A binder for a site built mostly of helical surface must cover exposed hydrophobic side chains while accommodating the charged ones among them. Burying the first kind is generally favorable, but burying the second without a partner is costly. The target here, a co-chaperone DjlA N-terminal domain-containing protein from Rhodobacterales, poses this problem to a 79-residue minibinder. Computation, not experiment, lies behind every structure and every effect on binding described below.

Target sequence: MFSELLTRLTQPRPLPLPDTDARLALAALLVRVAKSDNNFAFEEVRQIDRILAERYGLSPVAAAKLRAQAQKMEPQAPATADFARSVKAAVPYADRSAVVAALWSVIVSDGAEKPEEAVVLAEIAGVLGVSTEDLEKG

Starting binder: SRARKVRRVLELLEDFAVALEVSHPESIGAFEEVLRRARETRDLAEMVRGFREFLATLSPEANYLKSIFEQDLNRILAQ

Here is the predicted structure of the unmutated complex.
């Protein structure tokens, strides 16, 4: 089902992706990083769905569907370093930075901040090549 | 307008199946029966009743999923 997208993500020289493939690839990378240590927690599910809905103008149902598709694709995606490089090359900076900024704002406002959440966010920002200066706008 | 609502509810049920399979794979078999009946009958009241009855069988861990899909169902019915 995802074989054409997965083939493009494993290319030695990344190619531009259609918007729908790009958002699926970004969502799949977020899923992978969010569950890097363990099982995918319910609160992370809600956070990812909300962020995707805001970024892409999706209804809650459409966001949940996109995240579910990302969860199916993620185990088939390349090793994280190669996957991240391909996503970074294929997804516009504005989309990558907006998603990371949204994750940051949730962590800051959550009040139940966990050290692992900050570490995961830093990893996501680094993997996606998102500048900390862009995260501090506001 | 009723035919449009039937089509929109069928689309919702298909989207629900995608989300349910990932988060609650043990429940997908029972839901696929609900979806099969919905495709066959295409009666709006029966489809809605079947879906809500299915939602009531899910554990509390599915409350997030139930909430977002039931909200969207209500929006379709109000049109």
């Amino acid at each position: 089902m995802f074989s054409e997208l997965l083939t493009r993500l494993t290319q030695p020289r990344p190619l531009p992706l259609p918007d729908t493939d790009a958002r699926l690839a970004l969502a799949a990378l977020l899923v992978r990083v969010a569950k890097s240590d363990n099982n995918f927690a319910f609160e992370e599910v809600r956070q990812i769905d909300r962020i995707l809905a805001e970024r892409y103008g999706l209804s809650p149902v459409a966001a949940a569907k996109l995240r579910a598709q990302a969860q199916k694709m993620e185990p088939q995606a390349p090793a994280t370093a190669d996957f991240a490089r391909s996503v970074k090359a294929a997804v516009p900076y504005a989309d990558r930075s907006a998603v990371v900024a949204a994750l940051w704002s949730v962590i800051v406002s959550d009040g139940a901040e966990k050290p692992e959440e900050a570490v995961v966010l830093a990893e996501i920002a680094g993997v996606l090549g998102v500048s900390t200066e862009d995260l501090e706008k506001g | 307008s009723r035919a449009r609502k039937v089509r929109r509810v069928l689309e919702l049920l298909e989207d629900f199946a995608v989300a349910l399979e990932v988060s609650h794979p043990e429940s997908i078999g029972a839901f696929e029966e609900v979806l099969r009946r919905a495709r066959e009958t295409r009666d709006l009241a029966e489809m809605v009743r079947g879906f809500r009855e299915f939602l009531a069988t899910l554990s509390p861990e599915a409350n997030y999923l139930k909430s977002i899909f039931e909200q969207d169902l209500n929006r379709i019915l109000a049109q």

The binder meets the site with two helices. From helix 1, Leu12 touches target Val61, Val22 lies against target Ala68, Gln71 and Lys72, and Asp15 and Glu21 form salt bridges with target Lys65 and Lys72, respectively. From helix 4, Tyr64 reaches target Phe42, Arg46 and Asp49, Ile68 meets target Pro60, and Phe69 and Asp72 both touch target Val61. Each step modifies the best design so far, called the baseline.

The first step, I68F, replaces the branched side chain resting on target Pro60 with an aromatic ring. Swapped into the baseline, it is predicted to impair binding severely. The variant has no reliable placement on the target, perhaps because the ring needs more room than this spot allows. Ile68 stays.

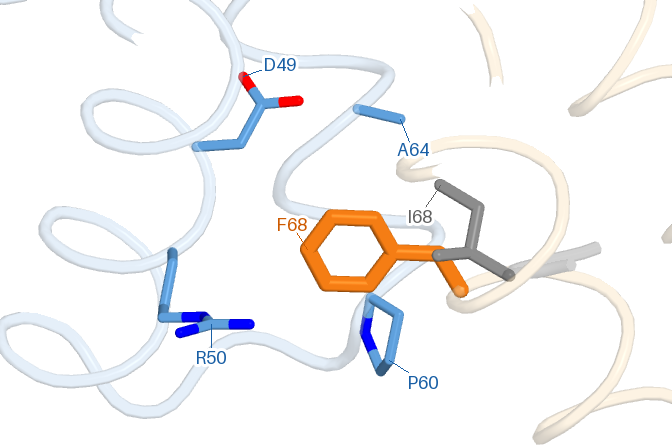
The I68F substitution is shown with the old side chain in gray, the new one in orange, and target Asp49, Arg50, Pro60 and Ala64 in blue. These views use one predicted model apiece and draw its polar contacts as dashes; the text goes by what most predictions agree on, which may be fewer bonds.

Y64H alters the tyrosine that lies across target Phe42, Arg46 and Asp49 and hydrogen-bonds to that aspartate. The computed effect on binding is a large reduction, and the model no longer settles on a bound arrangement. Histidine is also aromatic and polar, but probably too short to supply both the broad contact and the hydrogen bond. Tyr64 is retained.

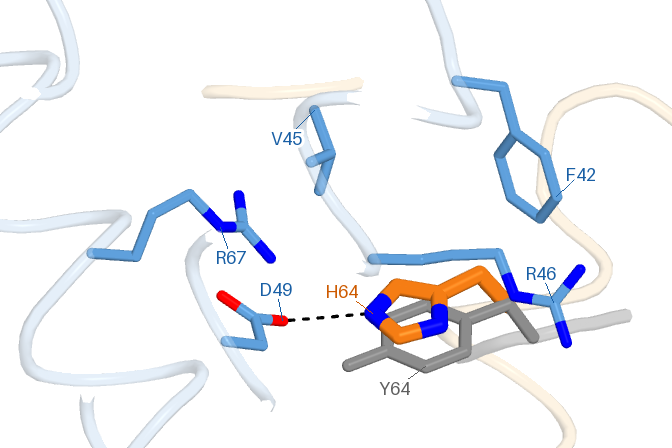
Y64H is shown beside target Phe42, Val45, Arg46, Asp49 and Arg67.

A3P/H24F changes Ala3 in helix 1 and His24 in a loop, neither of which contacts the target consistently. Here the pair raises predicted binding and becomes the baseline. Pro3 still makes no lasting contact, whereas Phe24 settles against target Phe42. Covering an exposed aromatic ring with another is a plausible source of the gain, although neither substitution is tested alone.

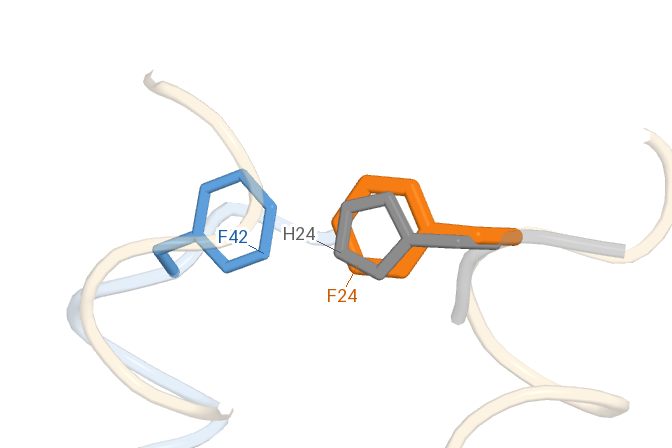
H24F is shown with target Phe42.

V22L adds one carbon to the side chain facing target Ala68, Gln71 and Lys72. Relative to the baseline, the variant is expected to bind far worse, and it is discarded. No dependable complex emerges. The small target alanine may let the helices approach so closely that valine fits where a longer side chain cannot.

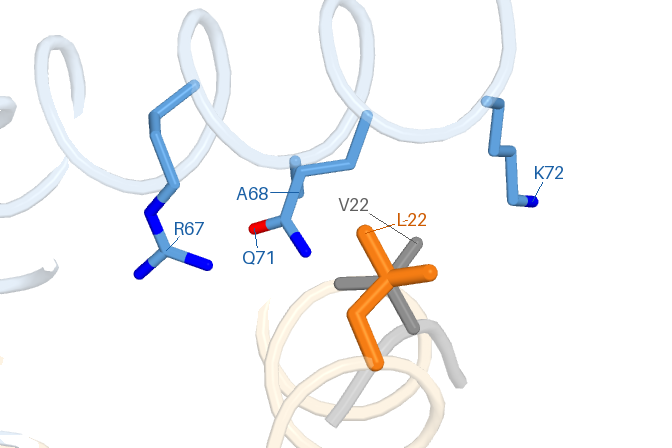
V22L is shown near target Arg67, Ala68, Gln71 and Lys72.

L20Y replaces a helix 1 leucine that has no persistent target contact. In the model it seems to enhance affinity, and Tyr20 is carried forward. The tyrosine makes no steady contact either, so the interface does not explain the gain. An effect on the binder's own structure is possible.

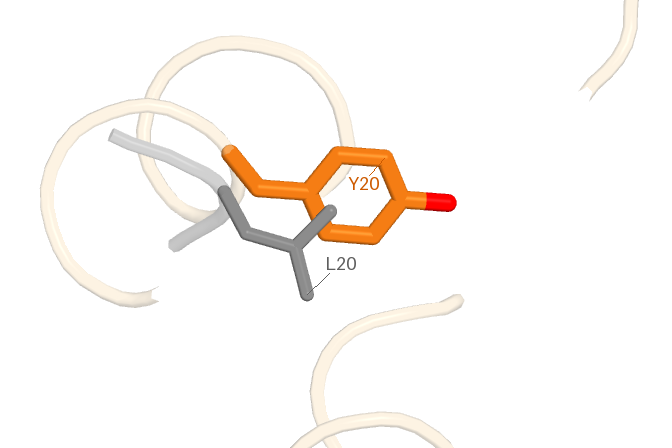
L20Y is shown with no target residue close enough to draw.

R42G removes the side chain of the binder's Arg42, a loop residue outside the interface. For predicted binding the substitution is neutral, and the baseline stands. Glycine likewise finds no partner on the target, suggesting that recognition depends little on this side chain.

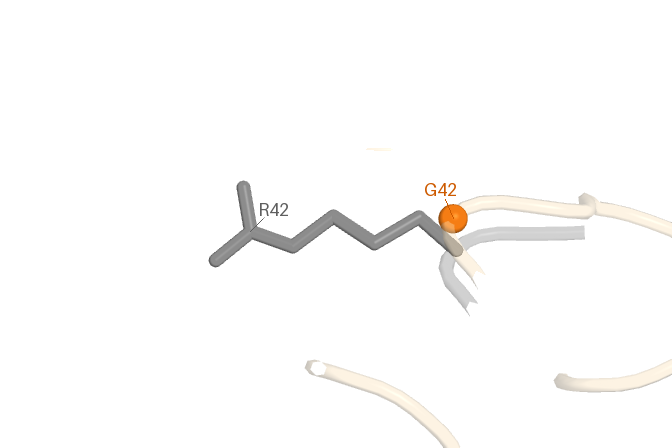
R42G is shown with no target residue in drawing range.

D15E/F69Y lengthens the acid paired with target Lys65 and adds a hydroxyl to the ring touching target Val61. Introduced into the baseline, the pair greatly impairs modelled binding and is dropped. Glu15 keeps the salt bridge, but Tyr69 only grazes target Ala64, Arg67 and Ala68. Binder Leu12 also loses target Val61, and binder Val22 loses target Ala68 and Lys72. Such scattered losses suggest that the binder has shifted, though either substitution could be responsible.

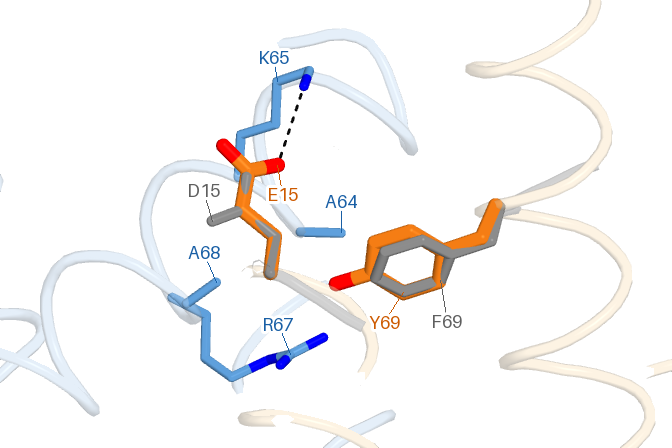
D15E/F69Y is shown with target Ala64, Lys65, Arg67 and Ala68.

L13G strips the side chain from a helix 1 position with no regular target contact. Judged against the baseline, its computed effect is an improvement, and it is adopted. Gly13 does not engage the target, but binder Val18 now touches target Lys65, binder Ala19 meets target Ala64, and binder Asp72 hydrogen-bonds to target Ser59. Meanwhile binder Phe69 largely releases target Val61. Glycine usually destabilizes a helix, yet removing bulk here may let the binder seat itself differently.

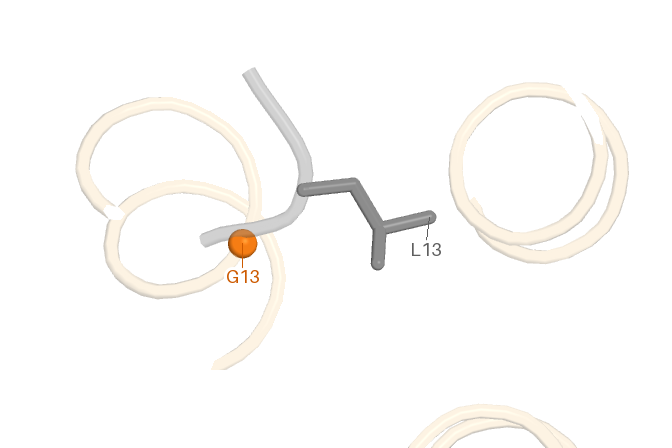
L13G is shown with no target residue near enough to include.

V22F/F24L enlarges the valine now touching target Ala68 and Gln71 and replaces the ring against target Phe42. Here the combination lowers predicted binding and is not kept. Phe22 reaches target Gln71 and Lys72 but leaves Ala68, and Leu24 has no stable contact. New contacts from binder Phe16 to target Val61 and binder Ser23 to target Phe42 apparently do not compensate. Both the lost valine fit and the lost aromatic pairing may contribute.

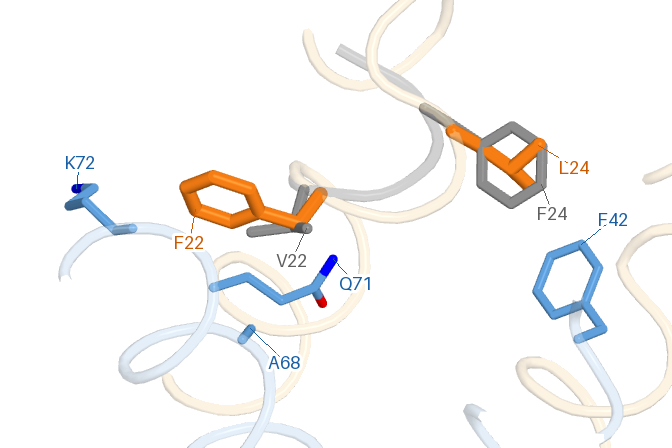
V22F/F24L is shown with target Phe42, Ala68, Gln71 and Lys72.

D15W puts a bulky indole in place of the aspartate that rests against target Lys65 and pairs with its charge. The prediction is that this variant binds much worse than the baseline, so Asp15 remains. The model cannot place the binder with any assurance. Tryptophan cannot form the salt bridge, and its size may add a steric penalty.

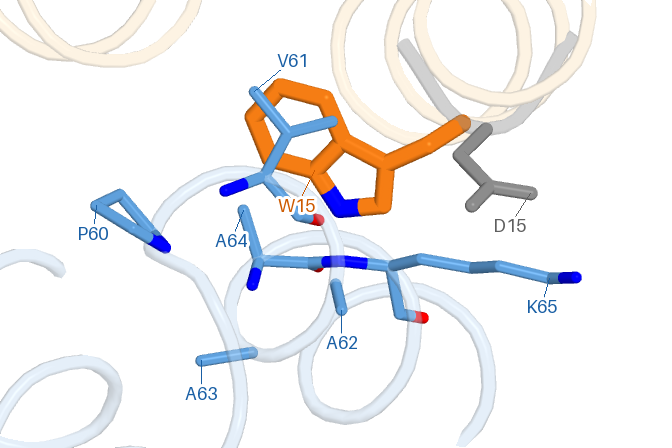
D15W is shown near the target stretch from Pro60 to Lys65.

D15G instead removes the side chain of that same partner of target Lys65. It seems to diminish computed affinity sharply and is also rejected. Gly15 only brushes target Val61 and Lys65. Since both a larger and a smaller residue fare badly, crowding alone is an unlikely explanation. The aspartate's charge and fit probably matter, although glycine may also loosen the helix.

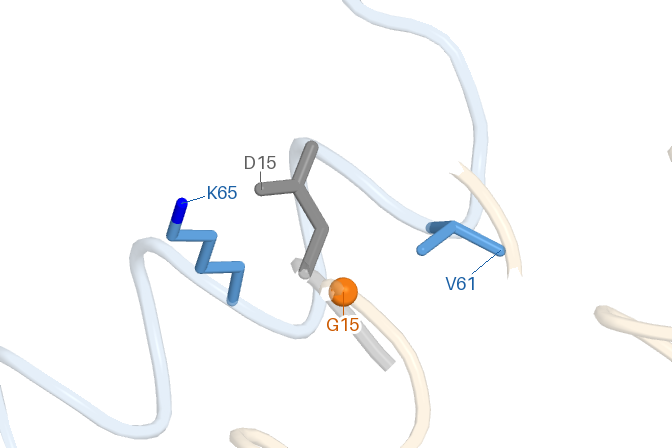
D15G is shown with target Val61 and Lys65.

R75Y changes a helix 4 arginine that makes glancing contact with target Ser59. For modelled binding it is neutral, and the baseline keeps arginine. Tyr75 has no sustained contact, consistent with a peripheral position that contributes little.

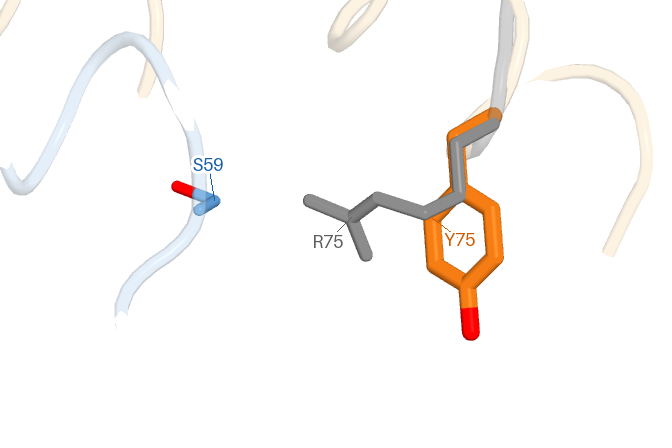
R75Y is shown with target Ser59.

V18Y places a large polar ring where valine touches target Lys65. Swapped into the baseline, it impairs predicted binding and is set aside. Tyr18 actually touches more of the target, spanning Lys65, Ala68, Gln69 and Lys72, so the contacts alone do not explain the loss. One possibility is that the ring screens polar groups from water without offering them adequate partners.

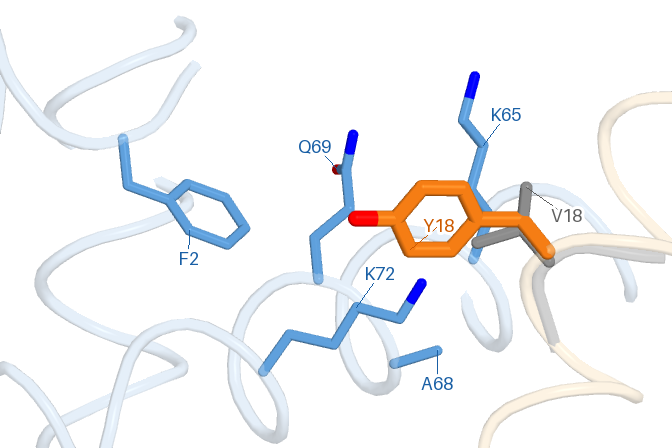
V18Y is shown with target Phe2, Lys65, Ala68, Gln69 and Lys72.

D72E extends an aspartate that lies against target Pro60 and Val61 and hydrogen-bonds to target Ser59 and the Val61 backbone. The computed effect on binding is neutral, and Asp72 stays. Glu72 preserves the contacts with proline and valine but makes neither hydrogen bond. Those bonds therefore appear dispensable, at least while the charge and packing remain.

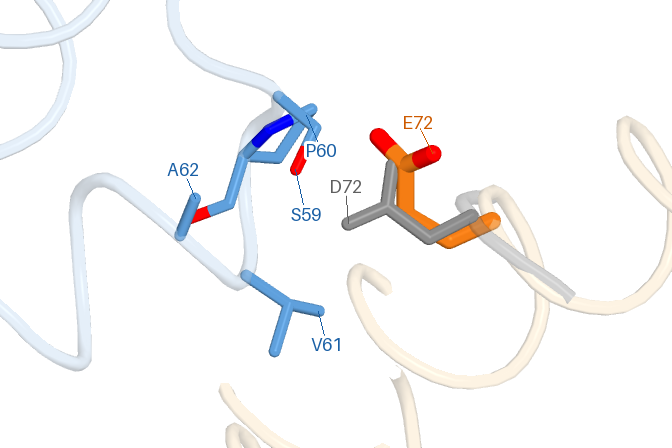
D72E is shown beside target Ser59, Pro60, Val61 and Ala62.

F16M/F69P replaces two rings that each only skim target Val61. Here the pair lowers expected binding, leaving the baseline unchanged. Met16 makes fuller contact with that valine, while Pro69 remains marginal. Target Phe42 trades binder Phe24 and Tyr64 for binder Ala62 and Leu65, and binder Asp72 loses its hydrogen bond to target Ser59. Proline lacks a backbone amide hydrogen and could distort helix 4, but its effect is not isolated.

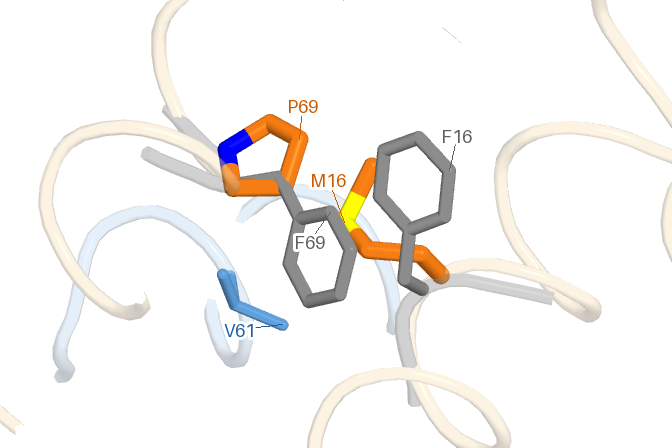
F16M/F69P is shown with target Val61.

D72F exchanges the acid beside target Ser59, Pro60 and Val61 for a hydrophobic ring. Relative to the baseline, it is predicted to bind worse and is not adopted. Phe72 touches only the serine. Because glutamate gives up the hydrogen bonds without penalty, the likelier cause is lost packing against the proline and valine, or lost negative charge. An acid generally suits the start of a helix, as here on the target, where backbone amides are exposed.

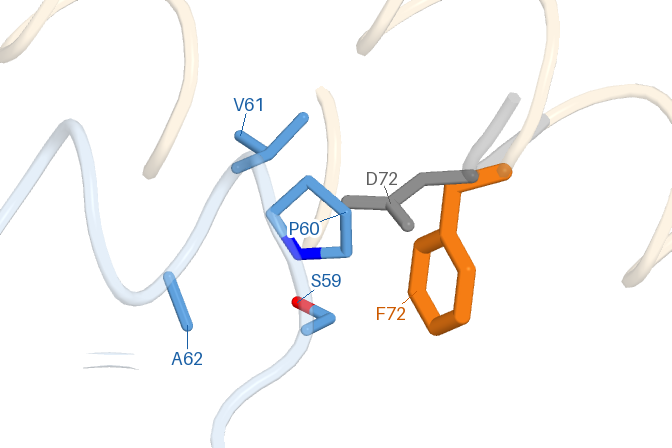
D72F is shown beside target Ser59, Pro60, Val61 and Ala62.

L12I/F16M alters two neighbors of target Val61, a leucine in firm contact and a phenylalanine in light contact. The pair seems to diminish modelled affinity greatly and is discarded. Met16 again meets the valine, but Ile12 scarcely reaches it, and binder Asp72 loses contact with target Pro60. Isoleucine branches closer to the backbone than leucine and may fit less well, although the methionine could share responsibility.

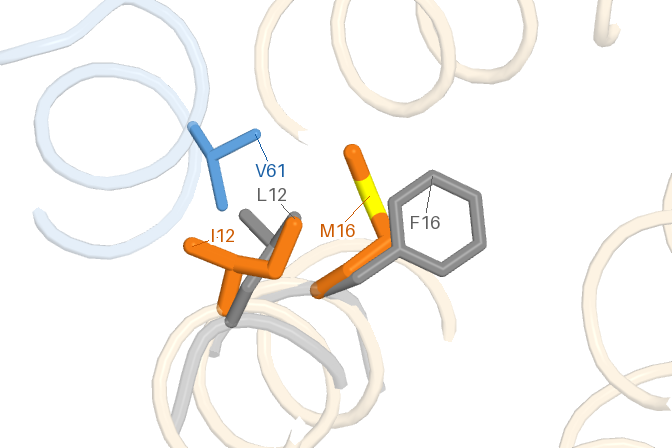
L12I/F16M is shown with target Val61.

Y64K/F69L replaces the tyrosine now spanning target Phe42, Val45, Arg46 and Asp49, along with the phenylalanine at the edge of target Val61. For predicted binding the pair is highly detrimental, and it is rejected. No trustworthy bound structure results. Lysine could in principle pair with the target aspartate, but it lacks tyrosine's flat surface. The earlier histidine result makes position 64 a likely cause, without excluding position 69.

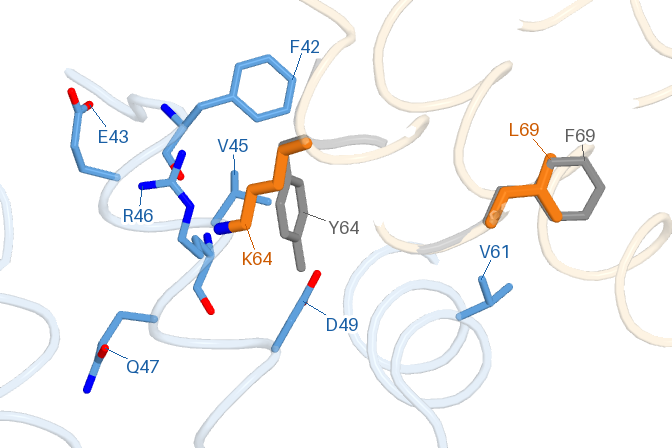
Y64K/F69L is shown with target residues including Phe42, Val45, Arg46, Asp49 and Val61.

D15E/A19L enlarges both the salt-bridge partner of target Lys65 and the alanine facing target Ala64. Placed in the baseline, the pair impairs computed binding and is not retained. Glu15 touches target Ala62 and Lys65 without a salt bridge, while Leu19 still meets target Ala64. Binder Glu21 loses its salt bridge to target Lys72, and binder Phe24 and Tyr64 lose target Phe42 and Val45, respectively. The added bulk may push the surfaces out of register.

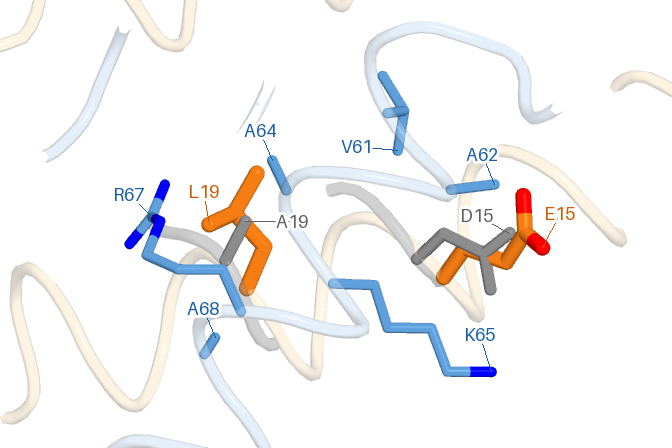
D15E/A19L is shown with target Val61, Ala62, Ala64, Lys65, Arg67 and Ala68.

The best design overall thus carries A3P/L13G/L20Y/H24F. It is predicted to bind far better than the starting binder, and its interface is modelled with confidence.

Final binder: SRPRKVRRVLELGEDFAVAYEVSFPESIGAFEEVLRRARETRDLAEMVRGFREFLATLSPEANYLKSIFEQDLNRILAQ

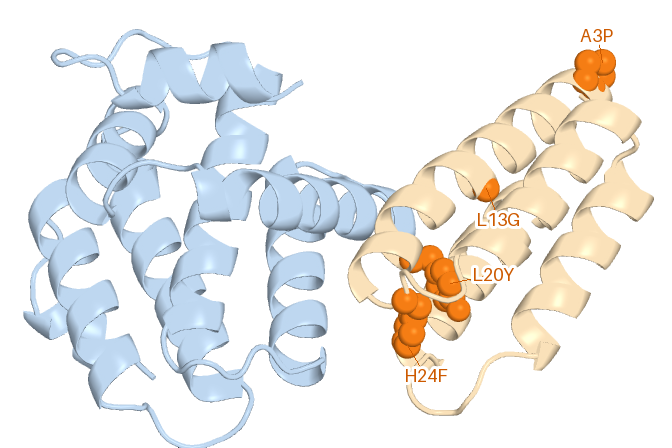
The final complex is shown with the target in pale blue, the binder in pale orange, and the side chains that differ from the start as orange spheres.

The predictions favor closely fitted hydrophobic contacts with acidic partners for the target's lysines. On binder helix 1, that means leucine at 12 against target Val61, aspartate at 15 paired with target Lys65, and compact side chains at 18, 19 and 22 along target Ala64, Lys65, Ala68 and Gln71. Binder Glu21 pairs with target Lys72, though it is never varied, and the preferences at 12 and 19 rest on double substitutions.

Around target Phe42, the models favor aromatic rings: binder Phe24, and Tyr64 with its hydrogen bond to target Asp49. At target Pro60 and Val61 they favor binder Ile68 and an acid of either length at 72. Outside the interface, Gly13 and Tyr20 each improve the prediction, presumably indirectly.

The changes to avoid, by these predictions, are extra bulk at binder positions 18, 22 and 68, replacement of Asp15 or Tyr64, and a hydrophobic ring at 72. At this site, a side chain that touches more of the target is not necessarily expected to bind it better.